# A nanobody against Cas2

A tyrosine in a loop near the end of the target chain is a landmark of this site, which also includes strands rich in valine and isoleucine. The target is the CRISPR-associated endoribonuclease Cas2 from the PVC group. Every structure and outcome here comes from computation, and no affinity has been measured.

Target: MKTNPITHRRHYVITYDVSDDKRRNRIFKTLYDHGDHVQFSVFVCQLTKRERVDLMAKLTHIVNHKEDQIMLIDLGTAQTDCRTLIQTVGKAYYPLTSTFIV

Starting nanobody: QVQLVETGGGLVQAGGSLRLSCATSGFLSDYLITGWYRQAPGKERELVASIVVGRITIYADSVKGRFTISRDNAKNTISLEMNSLKPDDTAVYYCNIIRLSGGITRNWGQGTQVTVSS

Computed backbone of the complex, before any changes:
Amino acid sequence: MKTNPITHRRHYVITYDVSDDKRRNRIFKTLYDHGDHVQFSVFVCQLTKRERVDLMAKLTHIVNHKEDQIMLIDLGTAQTDCRTLIQTVGKAYYPLTSTFIV
Amino acid sequence: QVQLVETGGGLVQAGGSLRLSCATSGFLSDYLITGWYRQAPGKERELVASIVVGRITIYADSVKGRFTISRDNAKNTISLEMNSLKPDDTAVYYCNIIRLSGGITRNWGQGTQVTVSS
């Protein structure tokens, strides 16, 4: 009986850096089904938590995890911390500050 | 370091209008997400409006048709025109920039109070 978080939609800006044409076209088509194309390699999607998880799973299936990076920027959060603001598929996003912990 | 300064807040009667302005210390490039957020007492800061990479605008459902976001690259300003104001629009309004190049960063202004009396 619980209401799923389907009623809580957030805007995400999704950017991707994918050099392979075939994977890039598949990523484009996948994102086109979930949002509005803004410009080359940039989309805006309005997603529930479940839709975001499902989209990330689809993108994870497509990317080369060593070469590709897709970033989802959550405009619904006010947090400045990159770990909350940004979610990634493919190569991990490490802000420069994480390199100083060594 | 980009600095953001909001102006234009104040007290206004319900149904009235205000125009907020955000002066930025750096150039407004095409690789920015610019926006306005607001925070009412006891609530979390929420998105009001945003311009994504200078091309697409986003509005919260509660403000669609009443608010208009714009930016002026020559003046390095981001503006929010607020019409048909309601008491529920009472909040501190914050300018925000997310930079997408070089590493993703986010900067906030100090905020400007908007109070809408009934």

Numbering runs sequentially along each chain, without an antibody scheme. All mutations are in the binder. Each candidate is built on and compared with the template, the best design so far.

## The binder's loops and the target's strands

Q: Would I33T with I104L make the binder better?

A: Probably not; it looks far worse. In the template, I33 in CDR1 rests on target V13 and L75. I104 in CDR3 sits against target M71, I73, I86 and Y93, with a backbone hydrogen bond to Y93. The candidate has no reliable pose, so added polarity and altered branching are both suspects.

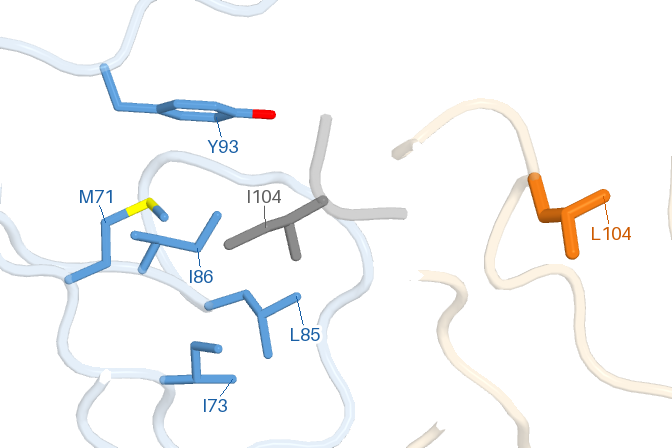
I104L, laid onto the template's pose near target M71, I86 and Y93, with the old side chain gray, the new one orange and target residues blue. These views use one predicted model apiece and draw its polar contacts as dashes; the text goes by what most predictions agree on, which may be fewer bonds.

Q: Is the V52I, Y59F candidate predicted to be a poorer binder than the template?

A: No, a better one. In CDR2, I52 keeps valine's contacts with target V13 and V44 and also reaches V38, although binder I58 leaves V44. Position 59 only grazes target H11 either way. Fuller hydrophobic packing is a plausible reason, but neither mutation is isolated. Both enter the template.

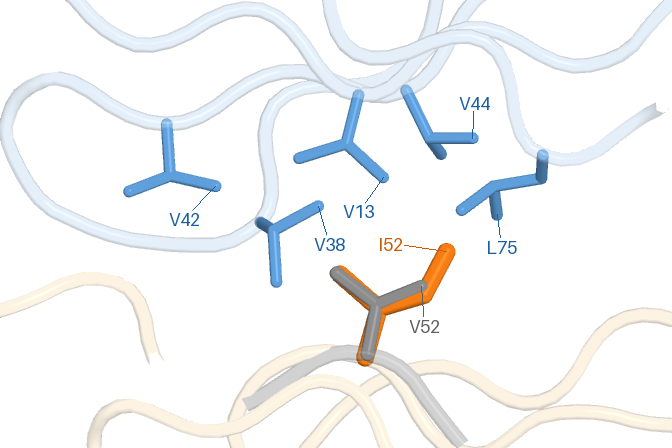
V52I beside target V13, V38 and V44.

Q: A colleague expects V53F with G103T to weaken binding. Is that so?

A: No, predicted binding is stronger. V53 touches target V38 and Q39, whereas F53 lies against Q39 and V42, where a ring may cover more surface. Position 103 still brushes target Y93, and now P95 and L96 too. Binder L100 takes over target I73 from I104. Both mutations are carried forward.

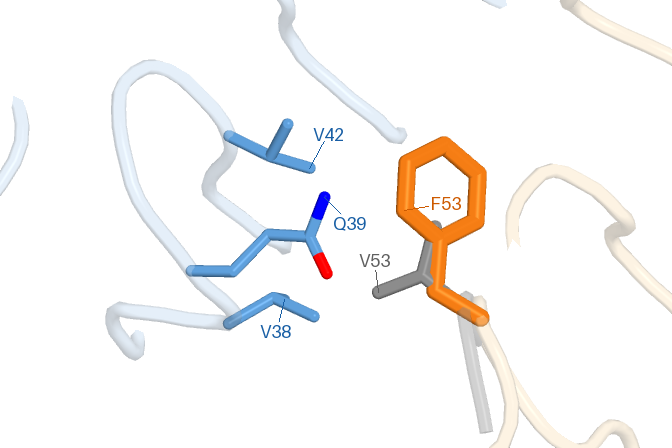
V53F beside target V38, Q39 and V42.

## Around target Q39 and L85

Q: How does F53N with R106F stack up against the template?

A: Far behind in predicted binding. N53 hydrogen-bonds to target Q39 and touches V38, but loses V42. R106 in CDR3 bonds to the target backbone at T77 and Q79 and lies along A78, T80 and L85. Phenylalanine cannot donate those bonds and meets only C82 and L85. Binder W108 also loses its bond to A78.

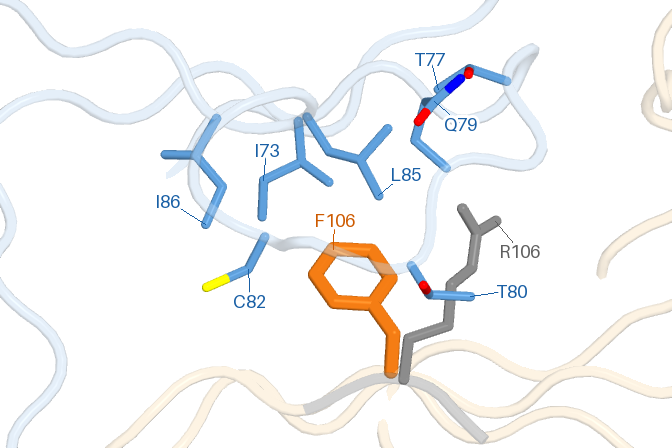
R106F near target T77, Q79, C82 and L85.

Q: Should I expect I56V with I98V to boost binding?

A: No, expect a steep decline. Position 56 still touches target V38, while position 98 in CDR3 goes from resting on target L85 to skimming it. Each mutation removes one carbon, which may loosen the packing, but the contacts explain little of so large a drop.

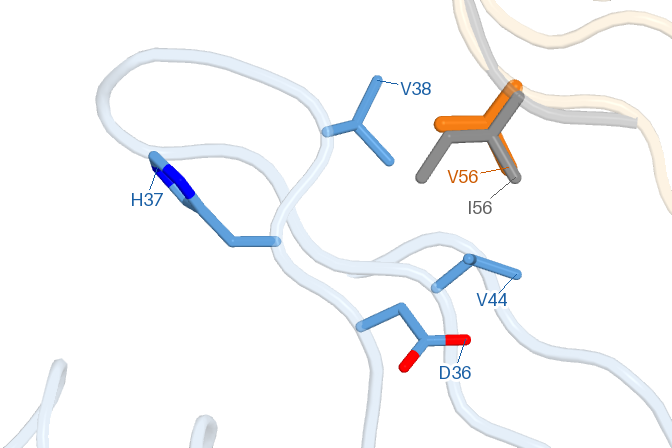
I56V beside target V38.

Q: Does F53S with I98V give a better or a worse binder?

A: A much worse one, as modelled. S53 hydrogen-bonds to target Q39 but loses the ring's contact with V42, and V98 has no lasting hold on L85. The new bond apparently cannot offset the combined loss of nonpolar surface.

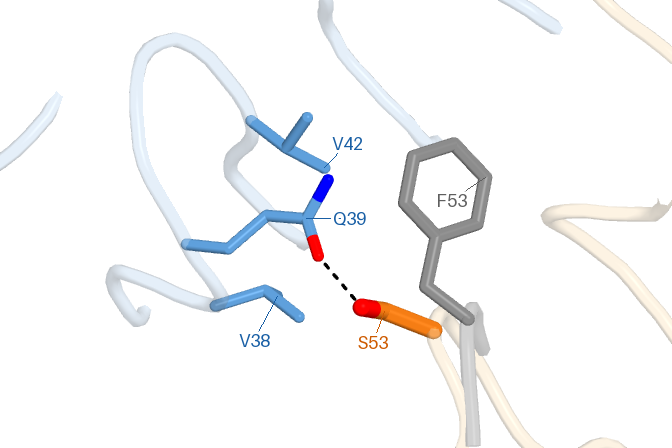
F53S beside target Q39 and V42.

Q: Would I52F with F53Q improve the binder?

A: Probably not; it looks much worse. F52 keeps target V13 but trades V38 and V44 for T15 and V42. Q53 makes no stable contact in place of those with Q39 and V42. Binder I58 regains V44, but R55 leaves V38 and W108 loses its bond to A78. A ring at 52 seems no substitute for one at 53.

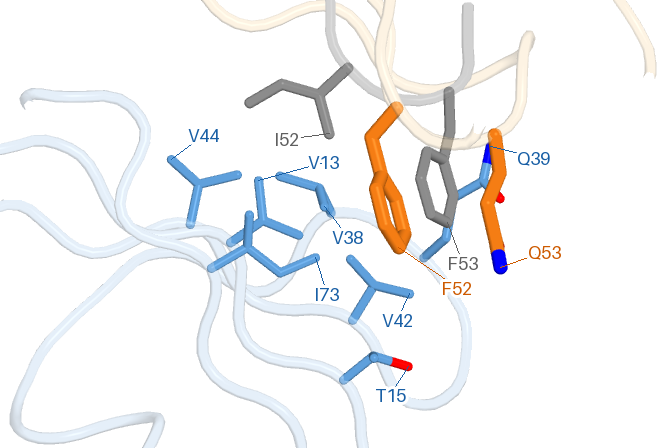
I52F and F53Q near target V13, T15, Q39 and V42.

Q: Is the F53Y, I104H candidate expected to bind more poorly than the template?

A: Yes, far more poorly. Y53 adds a hydroxyl to the ring beside target Q39 and V42, and H104 brings a polar ring to the M71, I86 and Y93 patch. Burying unpartnered polar groups is costly, but without a trustworthy pose that explanation is tentative.

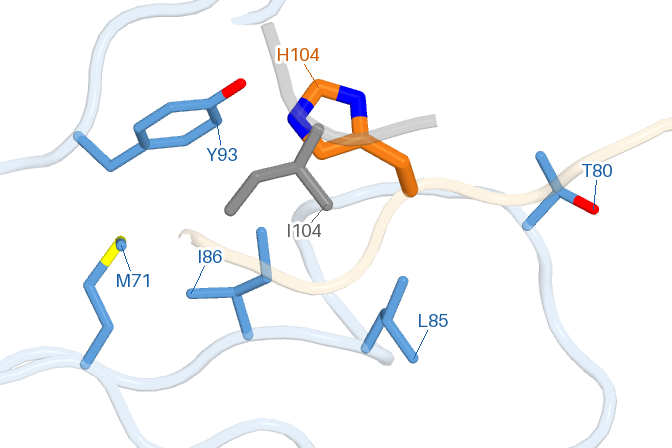
I104H, laid onto the template's pose near target M71, I86 and Y93.

Q: My colleague thinks I52V with I98V weakens binding. Do you agree?

A: Yes, the prediction is much weaker binding. The mutations shorten the side chains touching target V13, V38 and V44 (I52) and L85 (I98), and no dependable pose emerges. The starting design holds a pose with V52, so suspicion falls on I98V, though it is never tested alone.

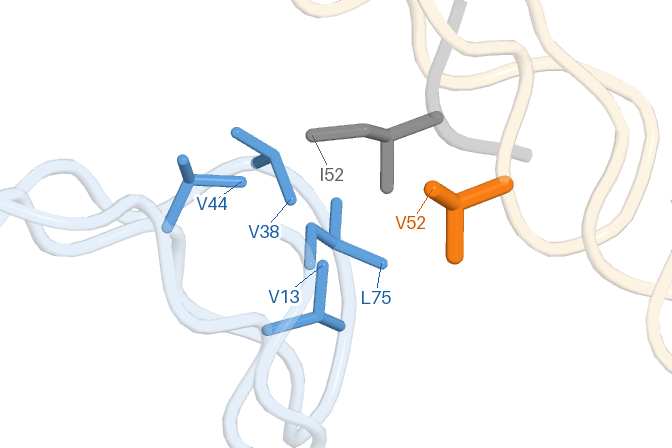
I52V near target V13, V38 and V44.

Q: How does I104L with R106E compare with the template?

A: It is predicted to fall far behind, with no credible pose. Leucine reshapes the side chain against target M71, I86 and Y93. Glutamate reverses the charge at 106 and cannot donate arginine's hydrogen bonds to the target backbone at T77 and Q79. Either could be responsible.

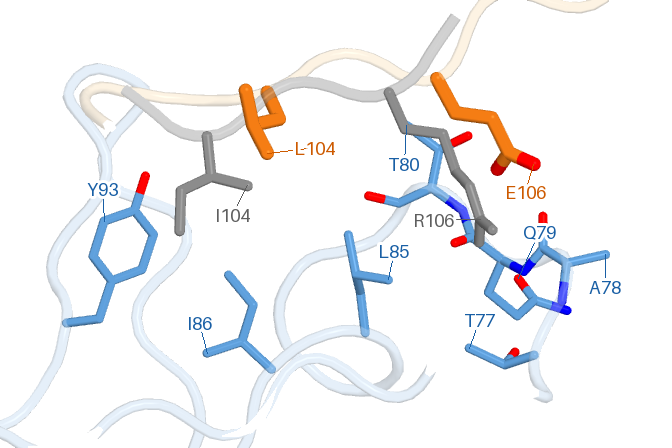
I104L and R106E, laid onto the template's pose near target T77, Q79, I86 and Y93.

## Around target H11 and V44

Q: Should I expect a boost from Y31N with I58F?

A: No, expect a large decline. N31 in CDR1 loses tyrosine's faint contact with target Q39. F58 keeps target H11 and adds V44, but binder I52 and R55 leave V38, and R106 leaves A78. The bulkier residue may displace its neighbours.

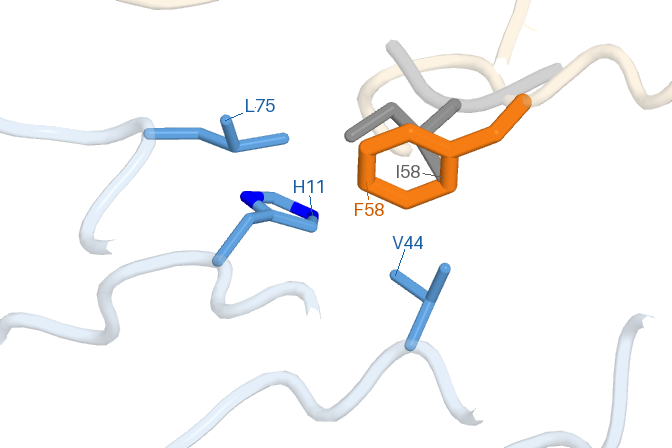
I58F beside target H11 and V44.

Q: Do I58N and I104W make a better or a worse binder?

A: A far worse one, by prediction. Asparagine replaces a nonpolar contact with target H11, and tryptophan adds bulk where I104 meets target M71, I86 and Y93. The pose is too uncertain to show which matters.

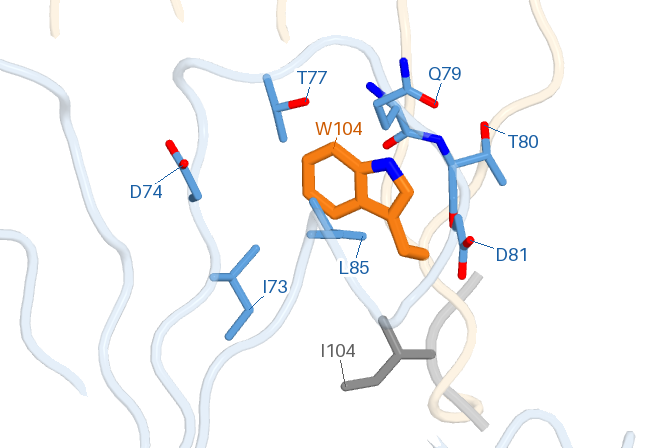
I104W, laid onto the template's pose near target I73, T80 and L85.

Q: Would I33M with I58Q make the binder better?

A: Probably not; it looks far worse. Branched isoleucines on target V13 and L75 (I33) and H11 (I58) give way to longer, more flexible side chains, and the model finds no convincing pose. Compact nonpolar residues may suit these spots better.

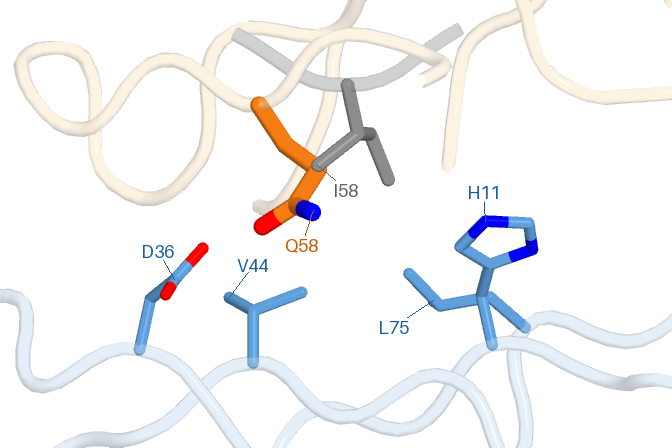
I58Q near target H11 and V44.

Q: Is the F53S, I58L candidate predicted to be poorer than the template?

A: Yes, much poorer. S53 again bonds to target Q39 and loses V42, while L58 adds target V44 to H11. Binder Y31 settles against Q39 and bonds to the target backbone at F40, and I104 reclaims I73 from L100. These gains apparently fall short, and losing the ring at 53 is a recurring suspect.

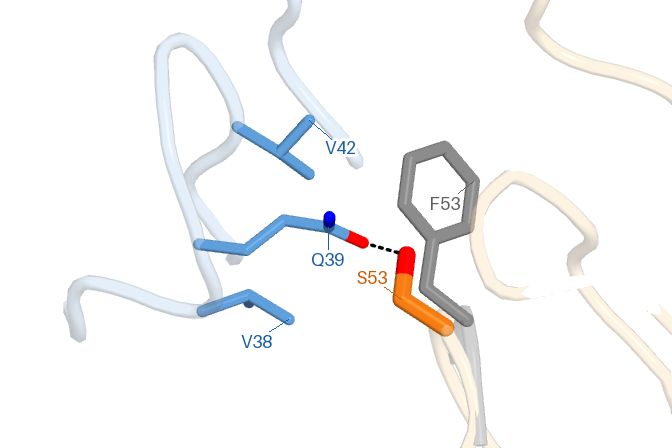
F53S near target V38, Q39 and V42.

## CDR2 at target V38 and Q39

Q: A colleague expects L32N with I56T to weaken binding. Is that the prediction?

A: No, it is predicted to bind more strongly. Position 32 in CDR1 has no stable target contact before or after, and T56 touches target V38 as isoleucine does. Elsewhere, F53 gains target T15, I104 gains C82, and I58 takes over V44 from I52. The binder may seat differently, but the contacts do not show why. Both mutations join the template.

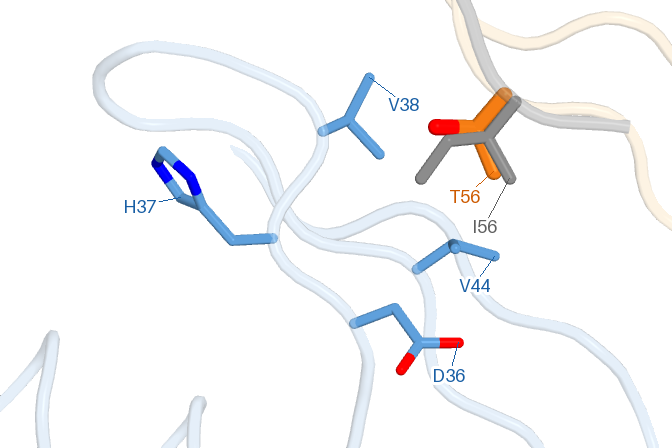
I56T beside target V38.

Q: How does R55G with F59G stack up against the template?

A: Far behind in the prediction. G55 loses arginine's contact with target Q39, while position 59 still only grazes H11. Binder I52 leaves target V38, though F53 gains V13 and I98 gains L85. The glycines may also make CDR2 too flexible.

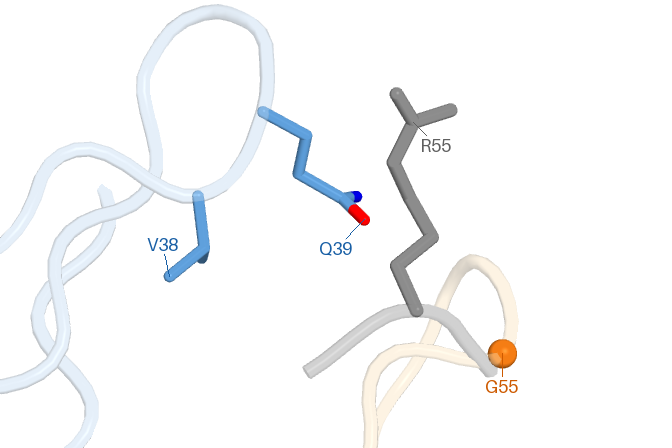
R55G beside target V38 and Q39.

## CDR3 and the target's loops

Q: Should I expect I104W with R106N to boost binding?

A: No, expect a sharp decline. W104 keeps target M71, I86 and Y93, including the backbone bond, but loses C82. N106 keeps the bond to target Q79 and the contact with L85, but gives up T77, A78 and T80. Binder W108 loses its bond to T80. Asparagine is probably too short to span this loop.

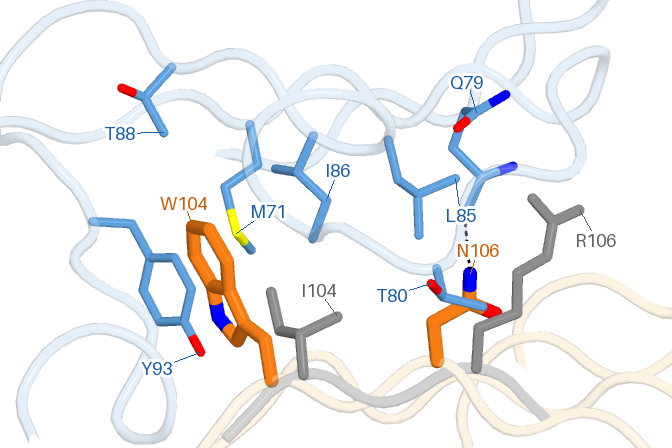
I104W and R106N near target M71, Q79, L85 and Y93.

Q: Is the binder better or worse with I33M and R106N?

A: Much worse, as computed. M33 adds target I73 to V13 and L75, but N106 again retains only Q79 and L85. Binder I58 leaves target V44, and I104 loses C82 and its bond to Y93. The repeat supports a need for arginine's reach, without isolating it.

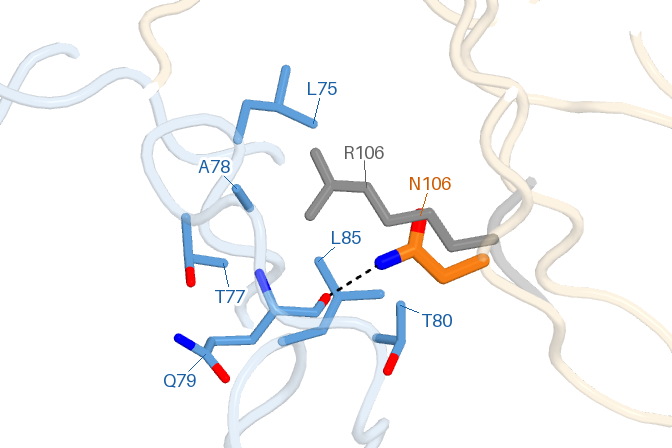
R106N near target T77, Q79 and L85.

Q: Would F53Q with T103W make the binder better?

A: Probably not; it looks far worse. Glutamine replaces the ring on target T15, Q39 and V42, while tryptophan adds bulk where T103 only brushes target Y93 and L96. With no reliable pose, lost packing and crowding both remain possible.

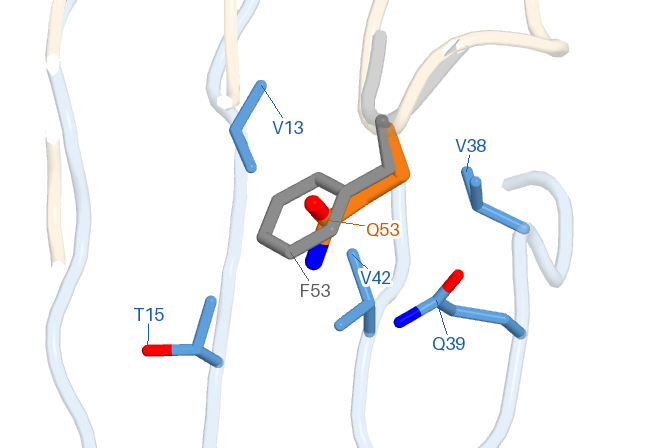
F53Q, laid onto the template's pose near target T15, Q39 and V42.

## What this target wants

The best design carries L32N, V52I, V53F, I56T, Y59F and G103T. It is predicted to bind far better than the start, with a confidently modelled interface.

Final nanobody: QVQLVETGGGLVQAGGSLRLSCATSGFLSDYNITGWYRQAPGKERELVASIIFGRTTIFADSVKGRFTISRDNAKNTISLEMNSLKPDDTAVYYCNIIRLSGTITRNWGQGTQVTVSS

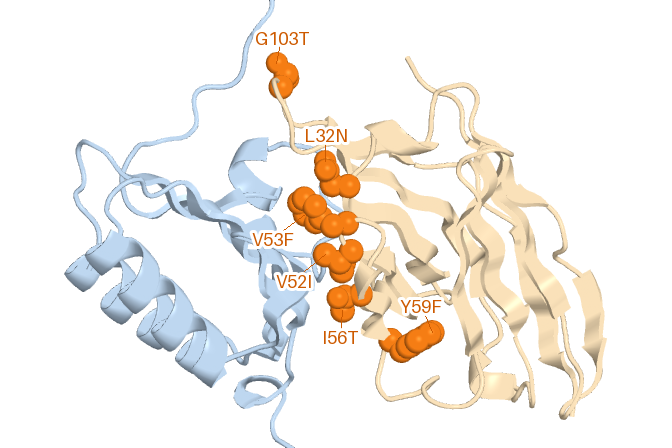
The final complex, with the target pale blue, the binder pale orange and side chains that differ from the start as orange spheres.

Mutations come in pairs throughout, so preferences at single positions are inferences. On the target's strands, the predictions favor compact hydrophobic side chains: binder I33 on V13, I52 on V13 and V38, and I58 on H11 and V44. They favor phenylalanine at 53 across target T15, Q39 and V42, with R55 beside Q39 and threonine accepted at 56.

In CDR3, they favor keeping I98 near target L85, L100 on I73, and I104 against M71, C82, I86 and Y93. Position 106 appears to need arginine's length and hydrogen-bond donors for the target backbone at T77 and Q79. Framework Y37 and W108 add bonds to target L75, A78 and T80.

The predictions disfavor polar residues at 53, even those that bond to target Q39, along with valine at 98 and glycines at 55 and 59 together. Every candidate that replaces I33, I58, I104 or R106 is predicted to be far worse, even when the swap is as mild as isoleucine to leucine.